The target is a Fur family transcriptional regulator, the peroxide stress response regulator from Bacillota.

Target sequence: MTKTRYSKQRELIYENLKARCDHPTAEIIYTELKKDNPSLSLGTVYRNLNFLADAKMIRKLDVGQTIVHFDADLSAHHHFICNECQQVYDIFYNDEIISNDAQRQTDHRIEKTDLVFSGTCKNCLKN

Starting nanobody, numbered sequentially along the chain: DVQLVESGGGLVQPGGSLRLSCAASGRTFSNLIMGWFRQAPGKEREFVVAIFPLGVTLDAVSLEGRFTISRDNAKNTVYLQINSLRPEDTAVYYCASIKMTDSPDPDFDFTVNYWGQGTLVTVSS

All structures here are predicted, and every binding outcome is computed from them rather than measured.

## Step 1: Phe52 and Asp105

How does the binder fare with alanine in place of Phe52 and serine in place of Asp105?

Predicted binding is reduced. Phe52 in CDR2 originally rests against the target's Glu27, Leu42 and Tyr46, while Asp105 in CDR3 forms a salt bridge with target Arg47. The variant has no reliable pose, and losing either the ring or the charge could be responsible. The starting design remains the incumbent.

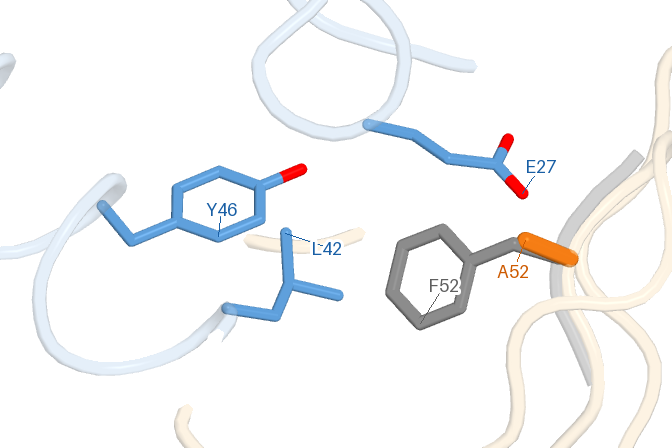
Alanine (orange) in place of Phe52 (gray) is laid onto the earlier pose, with target Glu27, Leu42 and Tyr46 in blue. Throughout, dashed lines are the polar contacts of just the one model drawn; the description keeps to bonds found in a majority of the models.

## Step 2: Ile33 and Pro53

What follows from threonine in place of Ile33 and alanine in place of Pro53?

Predicted affinity is far lower. Both original residues, in CDR1 and CDR2 respectively, lie against target Ile67. Smaller or more polar replacements may cover this hydrophobic side chain poorly, though the variant cannot be placed with confidence.

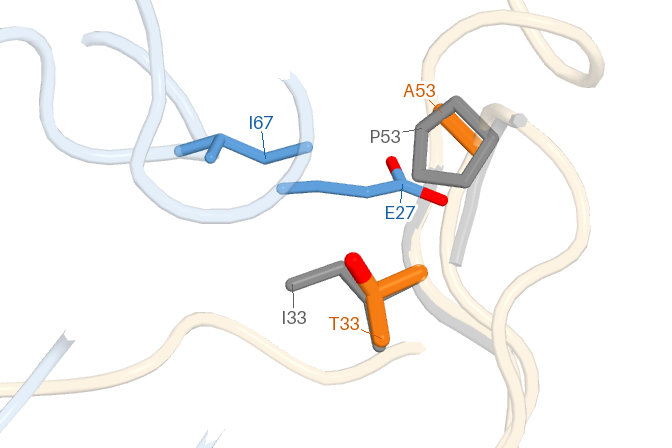
Threonine in place of Ile33 and alanine in place of Pro53 are overlaid on the earlier pose beside target Glu27 and Ile67.

## Step 3: Arg27 and Leu58

What about glycine in place of Arg27 and phenylalanine in place of Leu58?

The pair is inferior by the score. The binder's Arg27 in CDR1 only grazes target Gln86, and Leu58 in CDR2 has no consistent partner. These contacts do not explain the loss, and the new pose is uncertain.

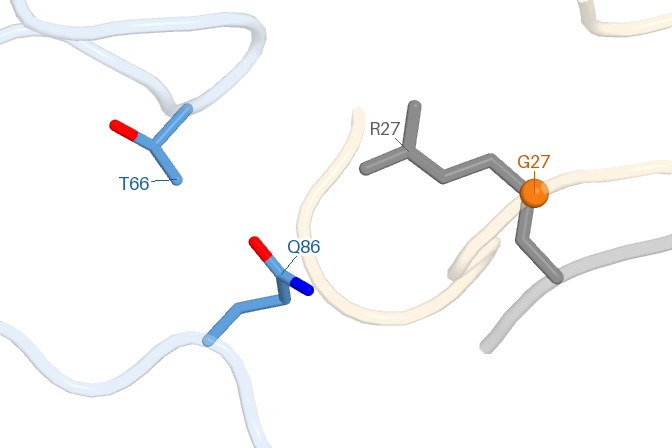
Glycine in place of Arg27 appears with target Thr66 and Gln86.

## Step 4: Leu54

What does tyrosine in place of Leu54 do?

The predicted effect is negative. Leu54 in CDR2 sits against target Glu27 and Ile28, and its backbone hydrogen-bonds to that glutamate. A larger ring may be awkward in this version of the binder, but there is no dependable pose to confirm it.

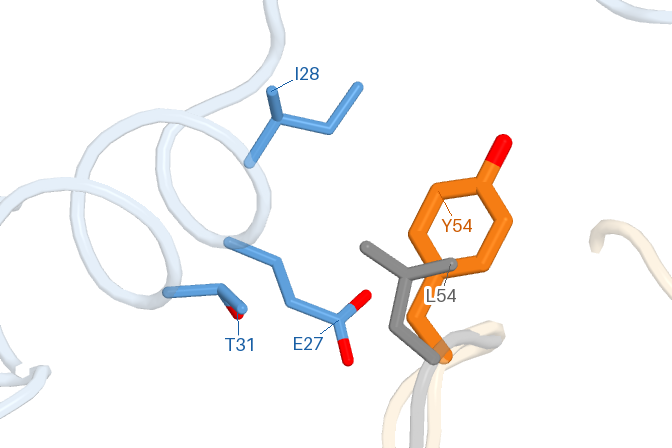
Tyrosine in place of Leu54 is shown with target Glu27, Ile28 and Thr31.

## Step 5: Leu54 and Asp105

How do isoleucine in place of Leu54 and asparagine in place of Asp105 perform?

They are predicted to be severely damaging. Isoleucine branches closer to the backbone that bonds to target Glu27, and neutral asparagine cannot form a salt bridge with target Arg47. Either could matter; the variant's placement is unresolved.

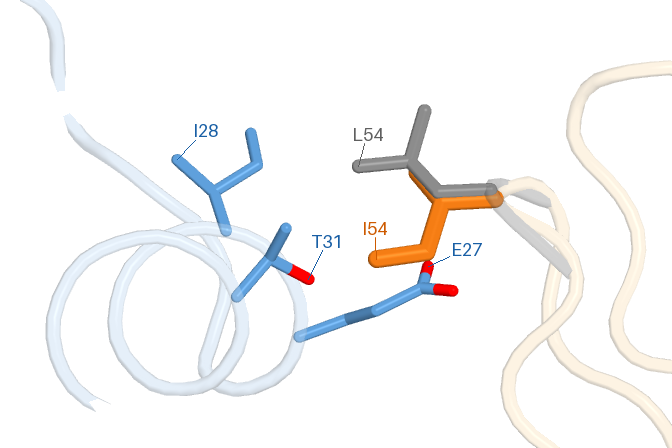
Isoleucine in place of Leu54 is laid onto the earlier pose near target Glu27, Ile28 and Thr31.

## Step 6: Leu54 and Gly55

What if tyrosine in place of Leu54 comes with serine in place of Gly55?

Predicted binding is greatly reduced. Both original residues hydrogen-bond to target Glu27 through their backbones, and no trustworthy pose emerges after the change. The drop exceeds that for tyrosine alone, suggesting that this turn benefits from glycine's small size or backbone freedom.

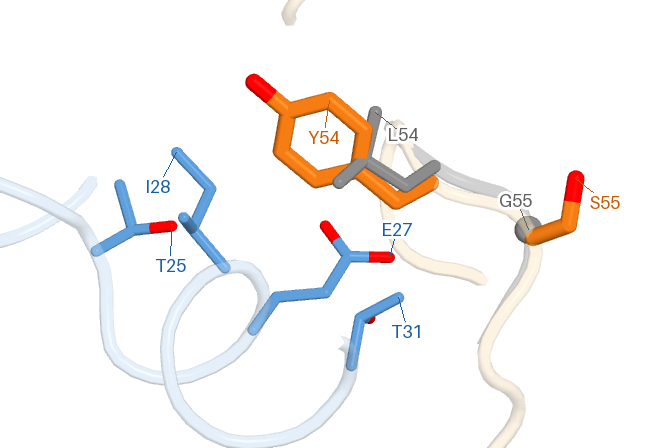
Tyrosine in place of Leu54 and serine in place of Gly55 are overlaid on the earlier pose with target Thr25, Glu27, Ile28 and Thr31.

## Step 7: Pro106

What comes of leucine in place of Pro106?

Predicted affinity is higher, and this variant becomes the incumbent. Neither residue makes a lasting target contact from this CDR3 position. The benefit may be indirect, perhaps because removing proline's backbone constraint lets the loop settle differently.

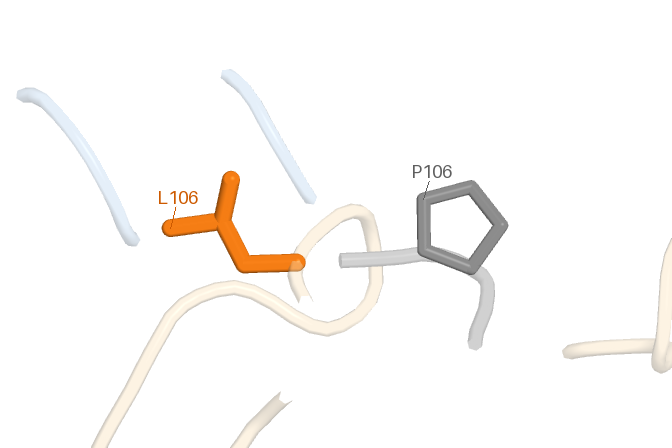
Leucine in place of Pro106 is shown with the old binder laid onto the new pose.

## Step 8: Ser103

How does aspartate in place of Ser103 compare with the incumbent?

It is inferior by the score. Ser103 in CDR3 touches and hydrogen-bonds to target Arg47, whereas aspartate finds no stable partner despite its complementary charge. The binder's Lys99 also loses contact with target Gln65. A nearby opposite charge does not guarantee a salt bridge.

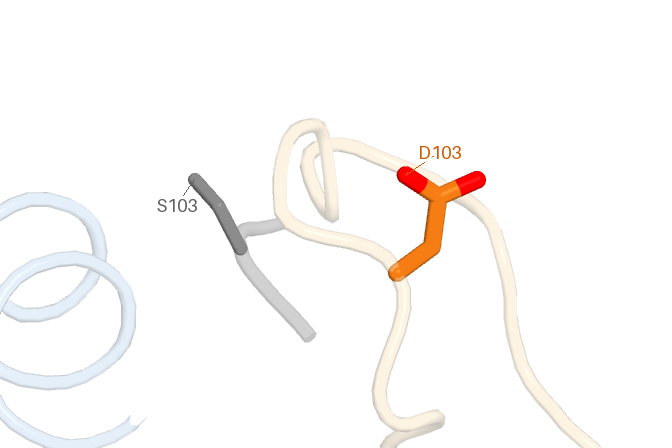
Aspartate in place of Ser103 is shown with the old binder superimposed on the new pose.

## Step 9: Pro104 and Asp105

What happens with leucine in place of Pro104 and proline in place of Asp105?

Predicted binding is reduced. Pro104 nestles against target Gly43 and Tyr46, but leucine merely brushes target Arg47, and proline at 105 gives up the salt bridge to that arginine. Contacts also shift around the binder's Lys99. Together, the substitutions probably spoil CDR3's fit along this target helix.

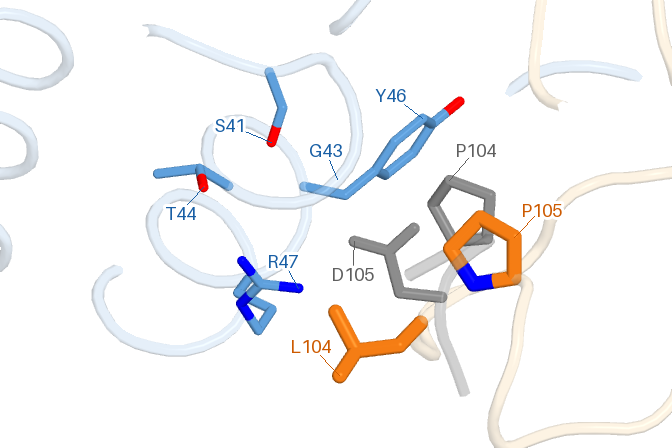
Leucine in place of Pro104 and proline in place of Asp105 appear with target Gly43, Tyr46 and Arg47.

## Step 10: Arg27

What is the effect of histidine in place of Arg27?

Predicted affinity is lower. In the incumbent, Arg27 forms a salt bridge with target Glu84. Histidine, shorter and mostly neutral, keeps no regular target contact, so reach and charge plausibly matter. Binder contacts with target Gly64 and Gln65 also disappear, although Leu32 gains one with target Thr66.

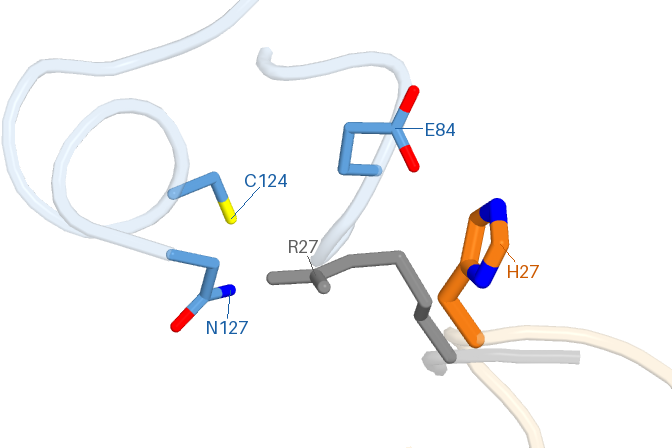
Histidine in place of Arg27 is drawn with target Glu84, Cys124 and Asn127.

## Step 11: Phe52 and Met100

How does the binder fare with glycine in place of Phe52 and histidine in place of Met100?

Predicted binding is improved, and both substitutions are carried forward. Met100 in CDR3 contacts only target Tyr46. Histidine keeps that contact, adds the target's Lys60, Val68 and Phe70, and hydrogen-bonds to its Asn50. The binder's Lys99 and Asp102 gain backbone hydrogen bonds to target Val68 and Asn50, respectively.

Glycine, meanwhile, retains only a faint contact with target Glu27, and the binder's Arg27 loses its salt bridge. Histidine's polar ring seems suited to this partly hydrophobic, partly polar patch, but neither substitution is tested alone.

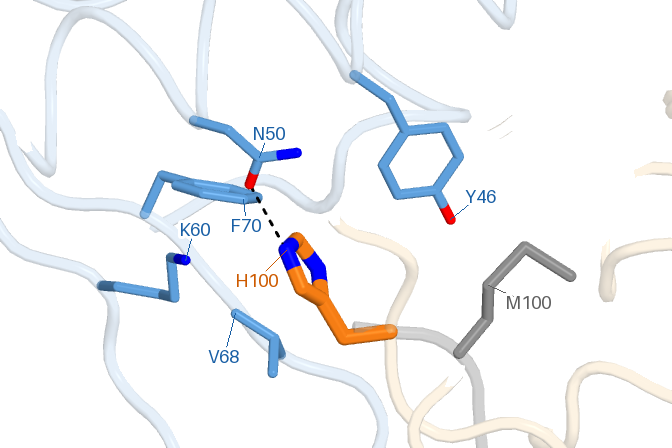
Histidine in place of Met100 is shown among target Tyr46, Asn50, Lys60, Val68 and Phe70.

## Step 12: Gly52 and Thr57

What about arginine in place of Gly52 and glutamate in place of Thr57?

The predicted effect is strongly negative. These CDR2 residues originally just skim target Glu27 and Leu42, respectively. Two long, charged side chains may be hard to accommodate near that leucine, though no credible pose is available to check.

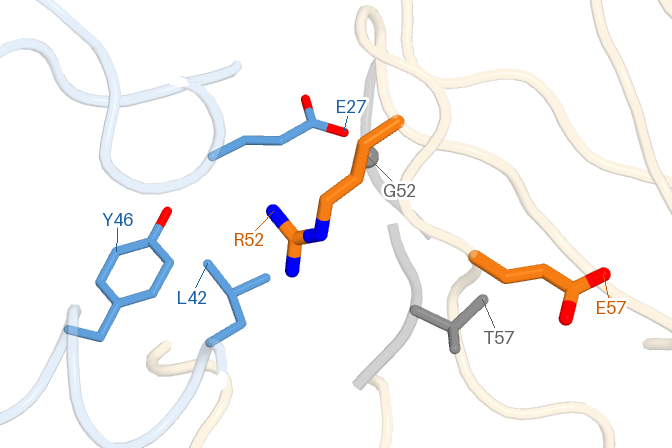
Arginine in place of Gly52 and glutamate in place of Thr57 appear with target Glu27, Leu42 and Tyr46.

## Step 13: Val56

What does leucine in place of Val56 do?

It is predicted to be damaging. Leucine preserves valine's backbone hydrogen bond to target Glu27 and its contacts with that residue and target Tyr30, but loses target Leu42. The binder's Leu58 now meets target Leu42 and Tyr46, suggesting that the longer side chain shifts CDR2 into a poorer fit.

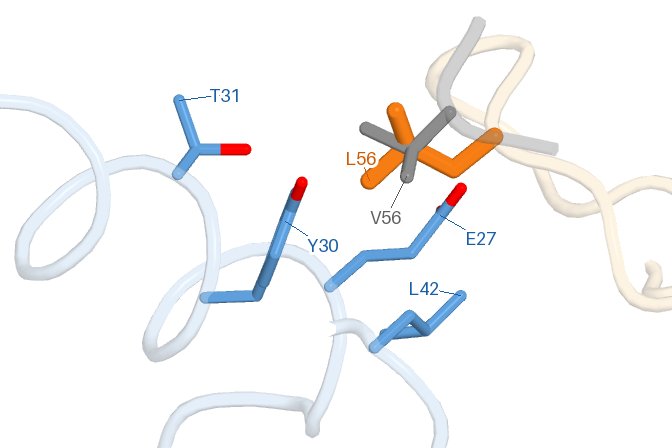
Leucine in place of Val56 is drawn with target Glu27, Tyr30, Thr31 and Leu42.

## Step 14: Leu54 and Thr101

What follows from tyrosine in place of Leu54 and isoleucine in place of Thr101?

The pair is superior by the score and enters the incumbent. Both positions keep their partners: target Glu27 and Ile28 for 54, and target Tyr46 and Asn50 for 101. The binder's Asn31 gains a hydrogen bond to the backbone of target Glu84 and Lys99 settles against target Val68, while Asp102 loses a salt bridge with target Lys60.

Isoleucine may offer the target's Tyr46 a more hydrophobic surface. Tyrosine at 54 is unfavorable in step 4, so it could be either useful in these new surroundings or offset by its companion.

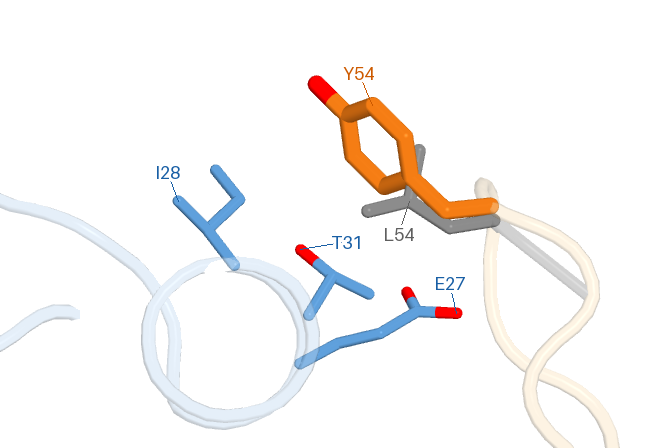
Tyrosine in place of Leu54 appears beside target Glu27, Ile28 and Thr31.

## Step 15: Leu32

How does methionine in place of Leu32 perform?

Predicted binding is essentially unchanged, so leucine stays. Both hydrophobic side chains lean on target Thr66 from CDR1 and seem to do the same job. A new backbone hydrogen bond from the binder's Asn31 to that threonine brings no evident gain.

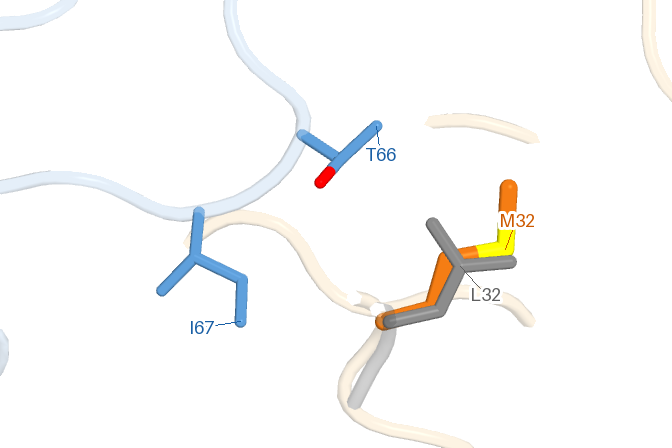
Methionine in place of Leu32 is shown with target Thr66 and Ile67.

## Step 16: Thr111 and Asn113

What happens with glutamate in place of Thr111 and threonine in place of Asn113?

Predicted affinity is lower. Thr111 in CDR3 has no persistent target contact, while glutamate brings a negative charge near target Asp62, probably causing repulsion. Threonine at 113 loses asparagine's hydrogen bond to the backbone of target Thr66. The binder's Asp102 and Pro104 also shed contacts, so several causes are possible.

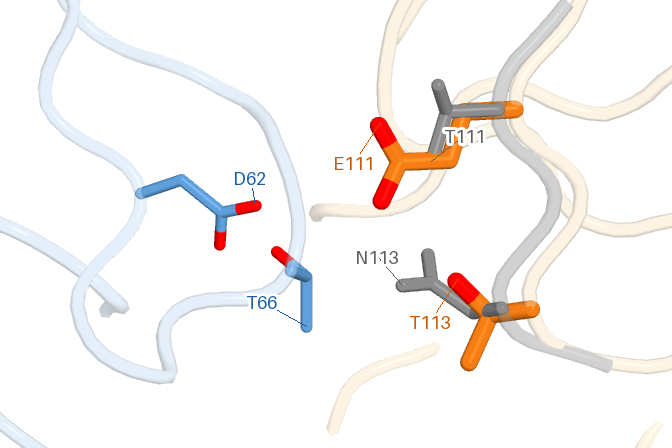
Glutamate in place of Thr111 and threonine in place of Asn113 appear with target Asp62 and Thr66.

## Step 17: Lys99 and Ile101

What comes of arginine in place of Lys99 and valine in place of Ile101?

Predicted binding is sharply reduced. Arginine keeps the salt bridge to target Asp62 and the backbone bond to target Val68, but loses lysine's close fit against those residues and target Thr66. The binder's Leu32 and Asn113 lose their contacts with that threonine too. Valine retains isoleucine's contacts, which hints that lysine's shape matters, although valine may share responsibility.

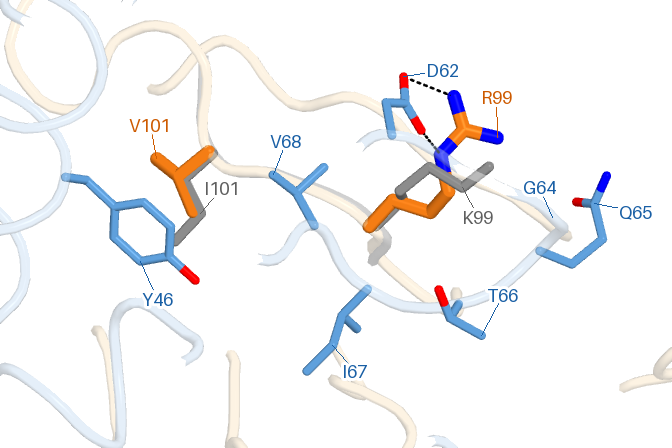
Arginine in place of Lys99 and valine in place of Ile101 are drawn with target Tyr46, Asp62, Thr66 and Val68.

## Step 18: Leu32 and Asp102

What about methionine in place of Leu32 with glycine in place of Asp102?

The pair is predicted to be tolerated, with no clear gain, and the incumbent stays. Methionine again meets target Thr66. Glycine loses aspartate's backbone hydrogen bond to target Asn50, but the binder's Ser103 now bonds to that residue and touches target Arg47, perhaps compensating.

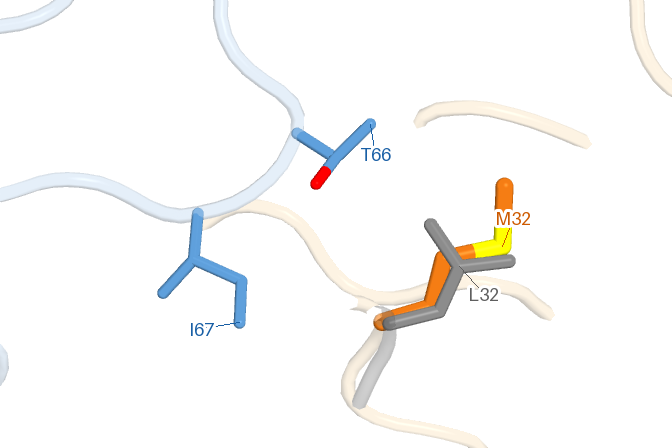
Methionine in place of Leu32 appears beside target Thr66 and Ile67.

## What the target wants

The best design comes from step 14 and is far superior to the start by the score, with a moderately confident predicted interface. It carries glycine in place of Phe52, tyrosine in place of Leu54, histidine in place of Met100, isoleucine in place of Thr101 and leucine in place of Pro106.

Final sequence: DVQLVESGGGLVQPGGSLRLSCAASGRTFSNLIMGWFRQAPGKEREFVVAIGPYGVTLDAVSLEGRFTISRDNAKNTVYLQINSLRPEDTAVYYCASIKHIDSPDLDFDFTVNYWGQGTLVTVSS

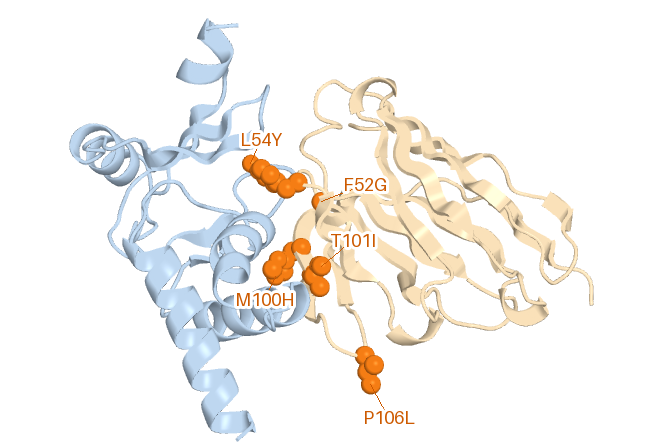
The final complex shows the target in pale blue and the binder in pale orange, with side chains that differ from the start as orange spheres.

In CDR3, the predictions favor lysine at 99 against target Asp62, Thr66 and Val68, a polar ring at 100 reaching target Tyr46, Asn50 and Phe70, and a hydrophobic side chain at 101 on target Tyr46. The evidence for all three comes from paired substitutions. They also favor keeping Pro104 and Asp105 by target Arg47, Asn113 by target Thr66, and leucine over proline at 106.

In CDR2, the modelled interface relies on the backbone of positions 54 to 56 holding target Glu27, with glycine preferred at 55 and compact valine at 56. Nonpolar Ile33 and Pro53 cover target Ile67. In CDR1, Arg27 and Asn31 engage the target loop around Glu84, while position 32 accepts leucine or methionine.

The predictions argue against aspartate at 103 and a longer side chain at 56. They also disfavor combinations that put charges at 52 and 57, remove the charge at 105, trim the side chains covering target Ile67, or bring an acid near target Asp62.